Mutating a minibinder against a chlorophyte methionine sulfoxide reductase

Target, peptide-methionine (S)-S-oxide reductase from core chlorophytes: MQSLRSHTCRRTALSRSPKLQAMGLFGFNNVFSFFGKPEGCKLAAKEAPAGLKLATFAGGCFWGLELAYQRVPGVISTTVGYTGGSDPAPNYDSVCSGRTGHAEAVQCTYDPKECTYEQLLDTFFARVDPTTSNRQGNDWGTQYRSAIYFHDEEQRQAAAARMAILSDQLKAGAAPARWLGNRLVVELQPAGDYFIAEDYHQQYLSRGGRFGNAQSAAKGCKDPIRCYG

Starting binder, 82 residues: SFLELLREYGPGISPEELRALRDGIERARRLAREGRLTEEGLRELRSYMAFQARAIGASDPESQRRLEAAKEEVVREIRAEQ

Co-folded model of the target and the binder:
């Protein structure tokens, strides 16, 4: 137990343009590498490092969702990526077109001794409206759908149980007011191939976002998350 | 044009970011004329343009559609130079 007082998150006093950092500044004369090896998005490892576990969620803009998971104690690392579709070589442009069938997603590596999967579900449902089909807020498209991609049977059972409870709450008129619809439409699917998104998407909000005003990824931070500034 | 819409919809975008994107587009045009633009390079530019369009935070679908159309126009122009 802790001397952790509830704090506002530490703010990064100075931030750098995340786009310049994300472009791999090793090529000093060229911000883009049109002759490099633009391999497309890398396929993530199927298994976590020993002693850790994977968890994968889709629920709208992956920038904000990633920041929410960066703040969870026991989440060791996060990536943003594309998953749930059939295209074997997605990139941001093709996913945005809706043609790939992929969703914007976050994959967490977490320490199960420090963080339970139920806590990751808490984070998901605190941020995501699970009642809007192919949409979160002003983000419309199949890439913004809500989904939980389970990595084992324990995760499937935990997610299904939580969804059942939330569905009952919704029927009883006890759902959060921010939920726009009247039924859960969250997909519950086995985790498949996960394509790690372009580097300039990774940890976007904690690196500065559009305006260079980084939002803290400090564990336990409760500040509102702003995807667009 | 795409760059003009980015500036209009995202007044906080830095001149450095706009310059980098302009230079990338012009480099892609030059490579296309020389027969040296790879499909992978064009995909990289397309994805970066999509990222910039999304990052400015245009909150309405009409602005998003205009940015998408302008992006596709740039791509079409580059392909026409091949």
């Amino acid at each position: 137990m802790q001397s952790l007082r509830s704090h506002t998150c530490r703010r990064t006093a100075l931030s750098r343009s995340p786009k310049l950092q994300a472009m791999g500044l090793f090529g000093f004369n060229n911000v883009f590498s049109f002759f490099g090896k633009p391999e497309g998005c890398k396929l993530a490892a199927k298994e976590a490092p020993a002693g850790l576990k994977l968890a994968t969620f889709a629920g709208g803009c992956f920038w904000g969702l990633e920041l929410a998971y960066q703040r969870v104690p026991g989440v060791i690392s996060t990536t943003v990526g594309y998953t749930g579709g059939s295209d074997p070589a997605p990139n941001y442009d093709s996913v945005c077109s809706g043609r790939t069938g992929h969703a914007e997603a976050v994959q967490c590596t977490y320490d199960p001794k420090e963080c339970t999967y139920e806590q990751l579900l808490d984070t998901f449902f605190a941020r995501v409206d699970p009642t809007t089909s192919n949409r979160q807020g002003n983000d419309w498209g199949t890439q913004y759908r809500s989904a939980i991609y389970f990595h084992d049977e324990e995760q499937r059972q935990a997610a299904a149980a939580r969804m059942a409870i939330l569905s009952d709450q919704l029927k009883a008129g006890a759902a959060p007011a921010r939920w726009l619809g009247n039924r859960l439409v969250v997909e519950l699917q086995p985790a498949g191939d996960y394509f790690i998104a372009e580097d300039y998407h990774q940890q976007y909000l904690s690196r500065g976002g559009r305006f260079g005003n980084a939002q803290s990824a400090a564990k336990g931070c409760k500040d509102p998350i702003r995807c667009y500034g | 044009s795409f760059l003009e819409l980015l500036r209009e919809y995202g007044p906080g975008i830095s001149p450095e970011e706009l310059r980098a994107l302009r230079d990338g587009i012009e480099r892609a045009r030059r490579l296309a004329r020389e027969g040296r633009l790879t499909e992978e390079g064009l995909r990289e530019l397309r994805s970066y343009m999509a990222f910039q369009a999304r990052a400015i935070g245009a909150s309405d679908p009409e602005s998003q559609r205009r940015l998408e159309a302008a992006k596709e126009e740039v791509v079409r122009e580059i392909r026409a130079e091949q």

The site included a phenylalanine-rich target stretch (Phe32, Phe34, Phe35), an aromatic cluster (Trp63, Tyr92, Tyr200, His201, Tyr204), and the charged Asp93 and Arg210. The binder met it mainly through helices 2 and 3. All structures and binding outcomes here were computed, not measured.

The first design was I13Y+G24Y. In the starting binder, which served as the reference, loop residue Ile13 grazed target Arg210, and Gly24 in helix 2 grazed target Phe32 and Phe34. The mutant was expected to be a weaker binder and was dropped. Tyr13 packed against Arg210 and Tyr24 against target Phe35, so the added contacts did not explain the decline.

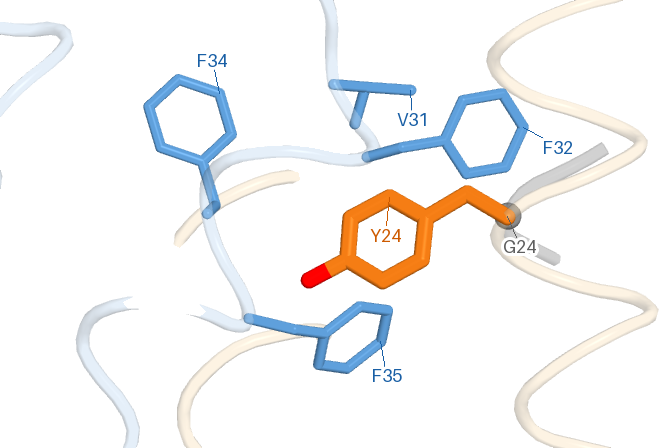
G24Y beside target Val31, Phe32, Phe34 and Phe35, with the old side chain gray, the new one orange and target residues blue. The close-ups each come from a single predicted structure, whose polar contacts are dashed; the discussion ignores those that don't recur across predictions.

A20I+R27D+L31R changed helix 2, where Ala20 brushed target Phe32, and Arg27 and Leu31 rested on target Phe34 and Phe35. The mutations were predicted to be tolerated, without gain, and the reference stayed. Ile20 found no steady partner, Asp27 only skimmed Phe35, and Arg31 still leaned on it. This edge of the interface seemed forgiving.

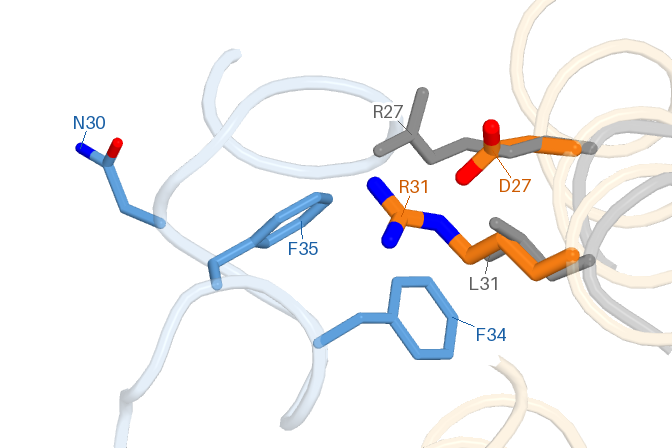
R27D+L31R near target Asn30, Phe34 and Phe35.

G24L+G41M replaced binder Gly24 and, in helix 3, Gly41, which lay lightly against target Phe34 and Pro38. Predicted to be advantageous, this design became the reference. Leu24 packed on target Val31, Phe34 and Phe35, and Met41 on Phe35. Nonpolar side chains probably covered greasy surface that glycine left open, though neither mutation was tested alone.

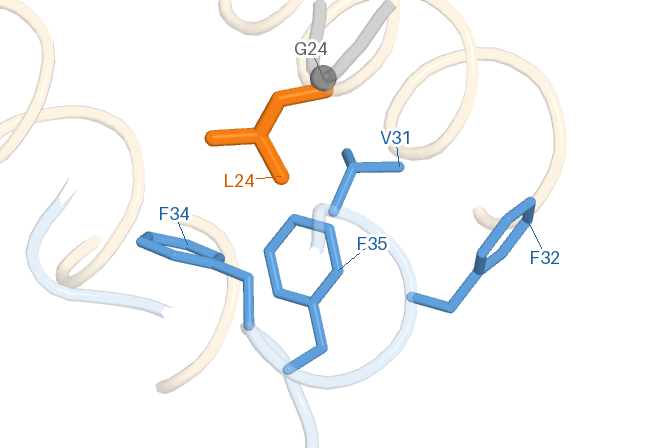
G24L among target Val31, Phe32, Phe34 and Phe35.

R54Y+A55E altered helix 3. Binder Arg54 lay against target Trp63, Tyr92, Tyr144 and Tyr228, hydrogen bonding to the latter two and forming a salt bridge with target Asp139. Binder Ala55 grazed target Trp63, Tyr204 and Arg210. The pair was predicted to be severely damaging and was discarded. The binder shifted, with Tyr54 against Trp63 and Tyr228 and Glu55 against Arg210. Tyr54 hydrogen bonded to Asp139, perhaps a poor substitute for a charge pair.

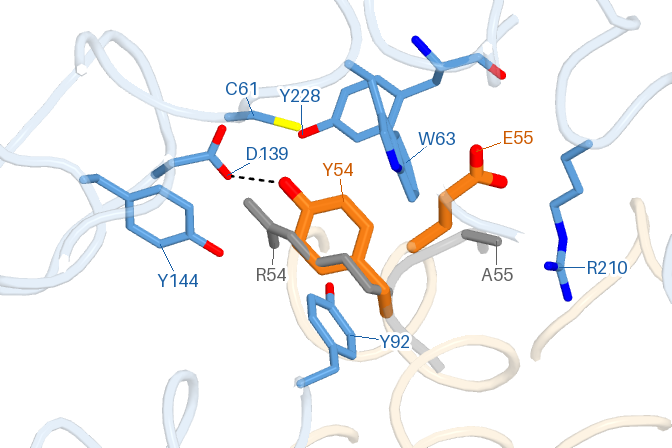
R54Y+A55E with target Trp63, Tyr92, Asp139, Tyr144, Arg210 and Tyr228.

F51K+R54Y combined the same Arg54 mutation with a change at binder Phe51, which sat among target Trp63, Tyr92, Tyr200, His201 and Tyr204. A much weaker binder was expected, and the reference stood. The complex could not be modelled reliably. Burying lysine among aromatic rings would be costly, but Tyr54 may also have contributed.

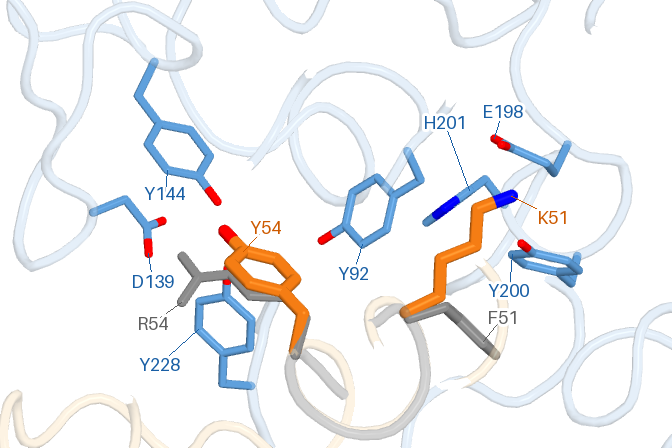
F51K+R54Y laid onto the reference pose, near target Tyr92, Asp139, Tyr144, Tyr200 and His201.

In L24F+E40G+K71E, the outgoing Leu24 had covered target Val31, Phe34 and Phe35. Glu40 in helix 3 had touched target Glu39 and hydrogen bonded to the target Gly40 backbone, and Lys71 in helix 4 had formed a salt bridge with target Asp93. The combination was predicted to be highly damaging and was set aside. The binder moved, Phe24 traded Phe34 for target Phe32, and positions 40 and 71 lost steady contact. Losing those polar anchors, or adding acid near Asp93, could have been responsible.

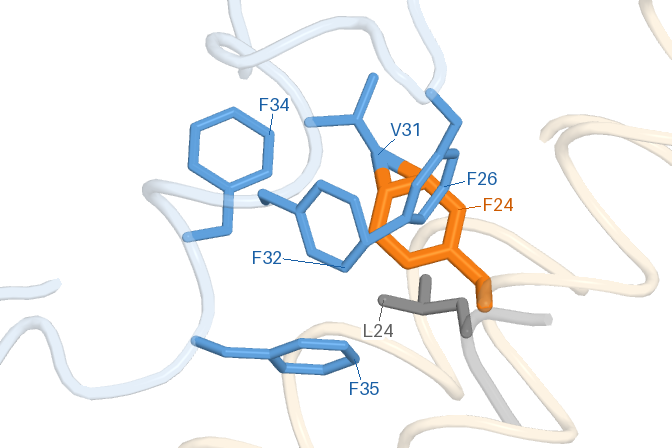
L24F beside target Phe26, Val31, Phe32, Phe34 and Phe35.

E40D+R46N shortened binder Glu40 and replaced Arg46 in helix 3, another salt bridge partner of target Asp93. This design was expected to bind more weakly and was not kept. Asp40 only brushed target Pro38, apparently too short for the backbone hydrogen bond. Asn46 hydrogen bonded to Asp93 but could not offset its charge.

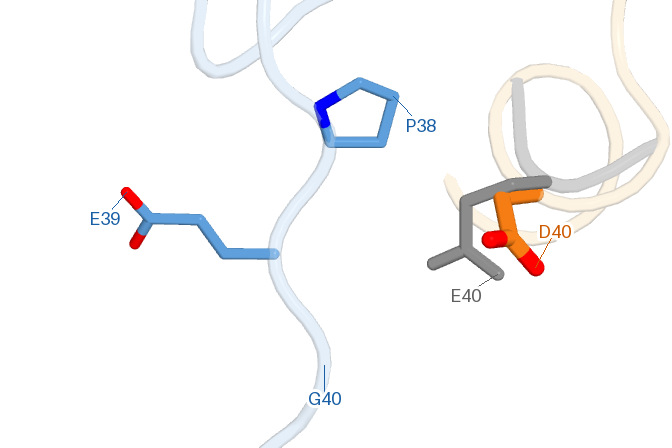
E40D near target Pro38, Glu39 and Gly40.

E44D+F51Y changed Glu44 in helix 3, which rested on target Phe34, and binder Phe51 in the aromatic cluster. The prediction was for a far weaker binder, leaving the reference in place. Asp44 still met Phe34, and Tyr51 kept the ring contacts and added a hydrogen bond to target Tyr204. Binder Ile56 lost its backbone hydrogen bond to target Arg210, but the contacts hardly accounted for so large a drop.

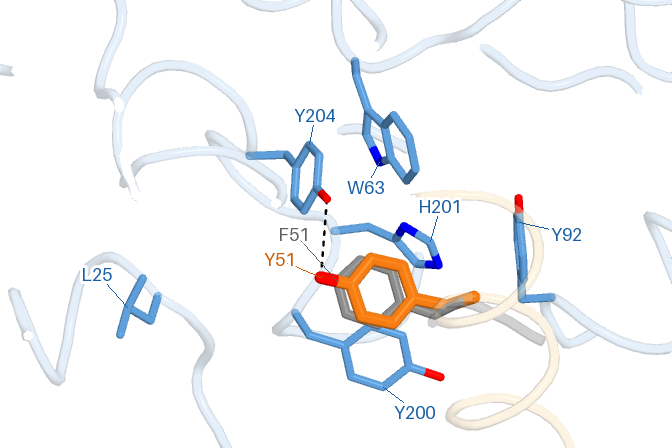
F51Y among target Leu25, Trp63, Tyr92, Tyr200, His201 and Tyr204.

E17N+A55Y replaced Glu17 in helix 2, then lying against target Phe26, and binder Ala55, lightly touching target Trp63, Tyr204 and Arg210. These mutations were predicted to be very damaging and were dropped. No reliable binding arrangement emerged. As Glu55 had also appeared in a much weaker prediction, room at position 55 may have been limited.

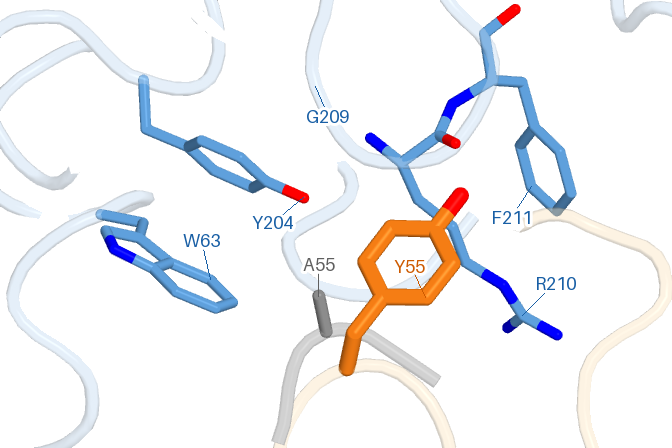
A55Y laid onto the reference pose, beside target Trp63, Tyr204, Arg210 and Phe211.

L24E+E44D changed binder Leu24 and Glu44, which both packed on target Phe34. Much weaker binding was expected, and the reference was retained. Glu24 and Asp44 only skimmed Phe34, and position 24 lost target Val31 and Phe35. A carboxylate probably suited this greasy patch poorly, although Asp44, shared with an earlier large decline, was also suspect.

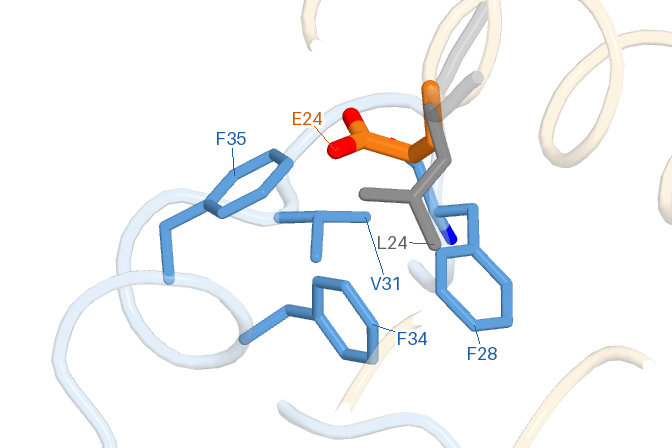
L24E near target Phe28, Val31, Phe34 and Phe35.

R54K+I56H replaced binder Arg54, with its aromatic contacts and bridge to target Asp139, and Ile56 in helix 3, whose backbone bonded to target Arg210. The design was expected to be a stronger binder and became the reference. Lys54 kept the salt bridge, the packing on target Trp63 and the hydrogen bond to target Tyr228, while His56 packed against Arg210. Retaining the charge probably mattered, but either mutation could have supplied the gain.

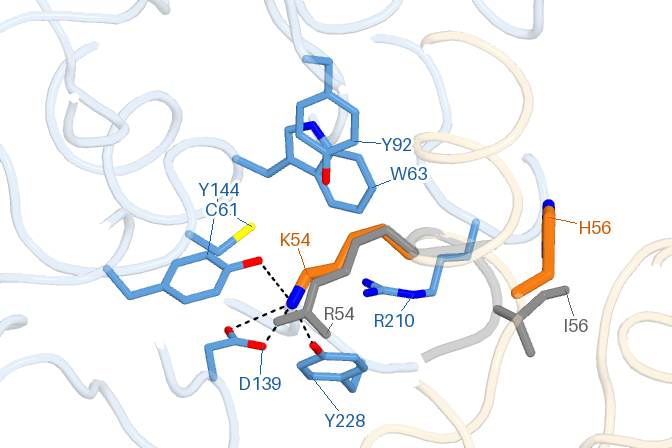
R54K+I56H with target Trp63, Tyr92, Asp139, Tyr144, Arg210 and Tyr228.

R36E+E44Q+A50V changed binder loop residue Arg36, by then without a steady partner, Glu44 on target Phe34, and Ala50 in helix 3 on target Tyr92. The set was predicted to be advantageous and was carried forward as the reference. Glu36 stayed free, Gln44 remained on Phe34, and Val50 reached target Asp93 and Cys96 as well as Tyr92. Fuller packing and a neutral amide beside the phenylalanine were both plausible causes.

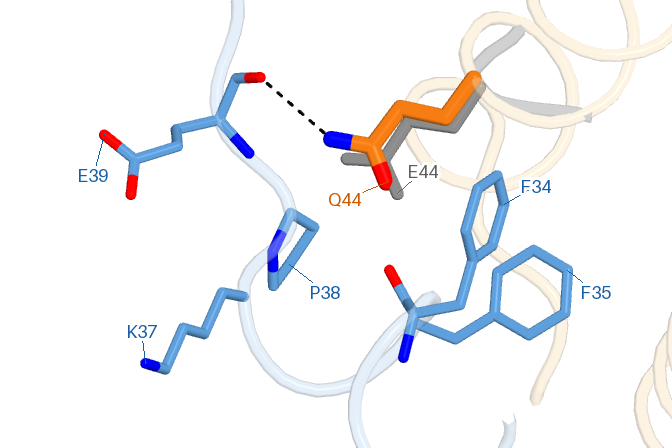
E44Q near target Phe34, Phe35, Lys37, Pro38 and Glu39.

E17H+R43Y involved binder Glu17, now grazing target Leu25, and Arg43 in helix 3, grazing target Asn91. The pair was predicted to be strongly damaging and was discarded. His17 had no steady contact and Tyr43 only brushed Asn91, changes too small to explain the result.

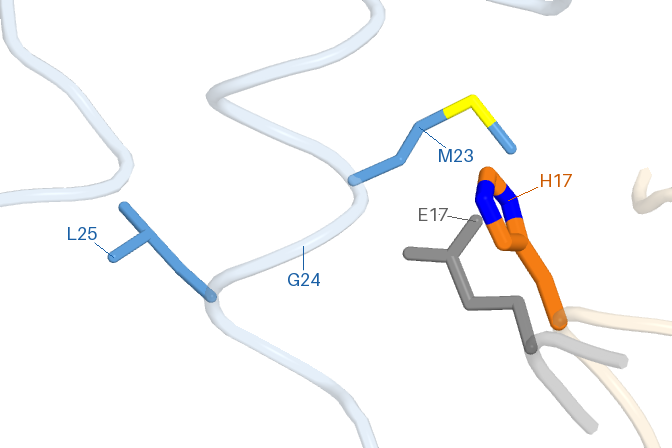
E17H near target Met23, Gly24 and Leu25.

K54S+G57T replaced binder Lys54, whose steady contact in this reference was target Trp63 alone, and loop residue Gly57, which skimmed target Arg210. A far weaker binder was predicted, so the reference held. Ser54 left Trp63, hydrogen bonding to target Tyr92 and, through its backbone, to Arg210. Thr57 still only skimmed Arg210. Lost reach and charge at 54, or a stiffer loop, may have outweighed the new bonds.

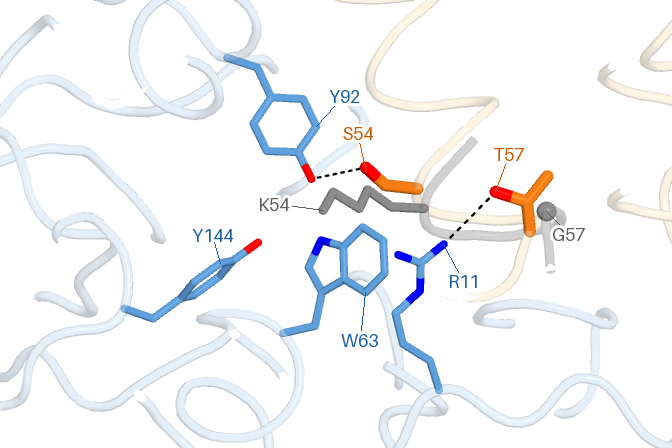
K54S+G57T with target Arg11, Trp63, Tyr92 and Tyr144.

E40Q+Q44M+Y48N altered helix 3, where Glu40 bonded to the target Gly40 backbone, Gln44 touched target Phe34, and Tyr48 packed on target Phe26, Phe34 and Tyr200. The mutations were predicted to be severely damaging and were not kept. Gln40 lost the hydrogen bond, Met44 added target Lys37, and binder His56 left target Arg210. Asn48 kept its neighbours and bonded to the target Leu25 backbone, but its small amide probably covered the rings less well.

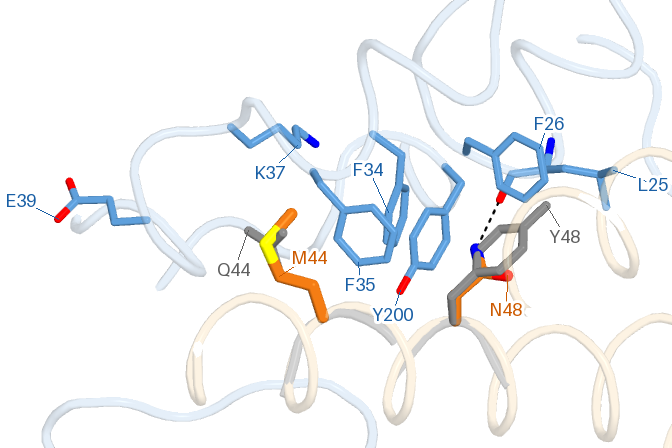
Q44M+Y48N with target Leu25, Phe26, Phe34, Lys37 and Tyr200.

The best design carried G24L+R36E+G41M+E44Q+A50V+R54K+I56H and was expected to be a much stronger binder than the start, with a confidently modelled interface.

Final binder: SFLELLREYGPGISPEELRALRDLIERARRLAREGELTEEMLRQLRSYMVFQAKAHGASDPESQRRLEAAKEEVVREIRAEQ

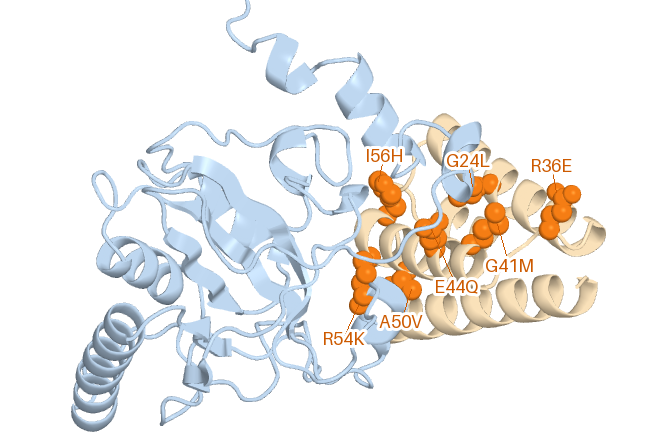
The final complex, with the target pale blue, the binder pale orange and side chains that differ from the start as orange spheres.

The predictions favored nonpolar cover for target Val31, Phe34 and Phe35, supplied by binder Leu24 and Met41, with neutral Gln44 alongside. They favored binder Phe51 in the aromatic cluster, flanked by Tyr48 and Val50, and a long positive side chain at 54 against target Trp63. The best design held target Asp93 with binder Arg46 and Lys71, met target Arg210 with a small Ala55 and with His56, and kept hydrogen bonds from binder Glu40 and Ser47.

Choices to avoid, by the same predictions, were aromatic or acidic residues at binder position 24, aspartate at 44, lysine or tyrosine at 51, tyrosine or serine at 54, larger residues at 55, and removal of the positive charges facing target Asp93. Replacing binder Glu17, Glu40 or Tyr48 also accompanied declines. Every mutation came with others, so these preferences for single positions remained inferences.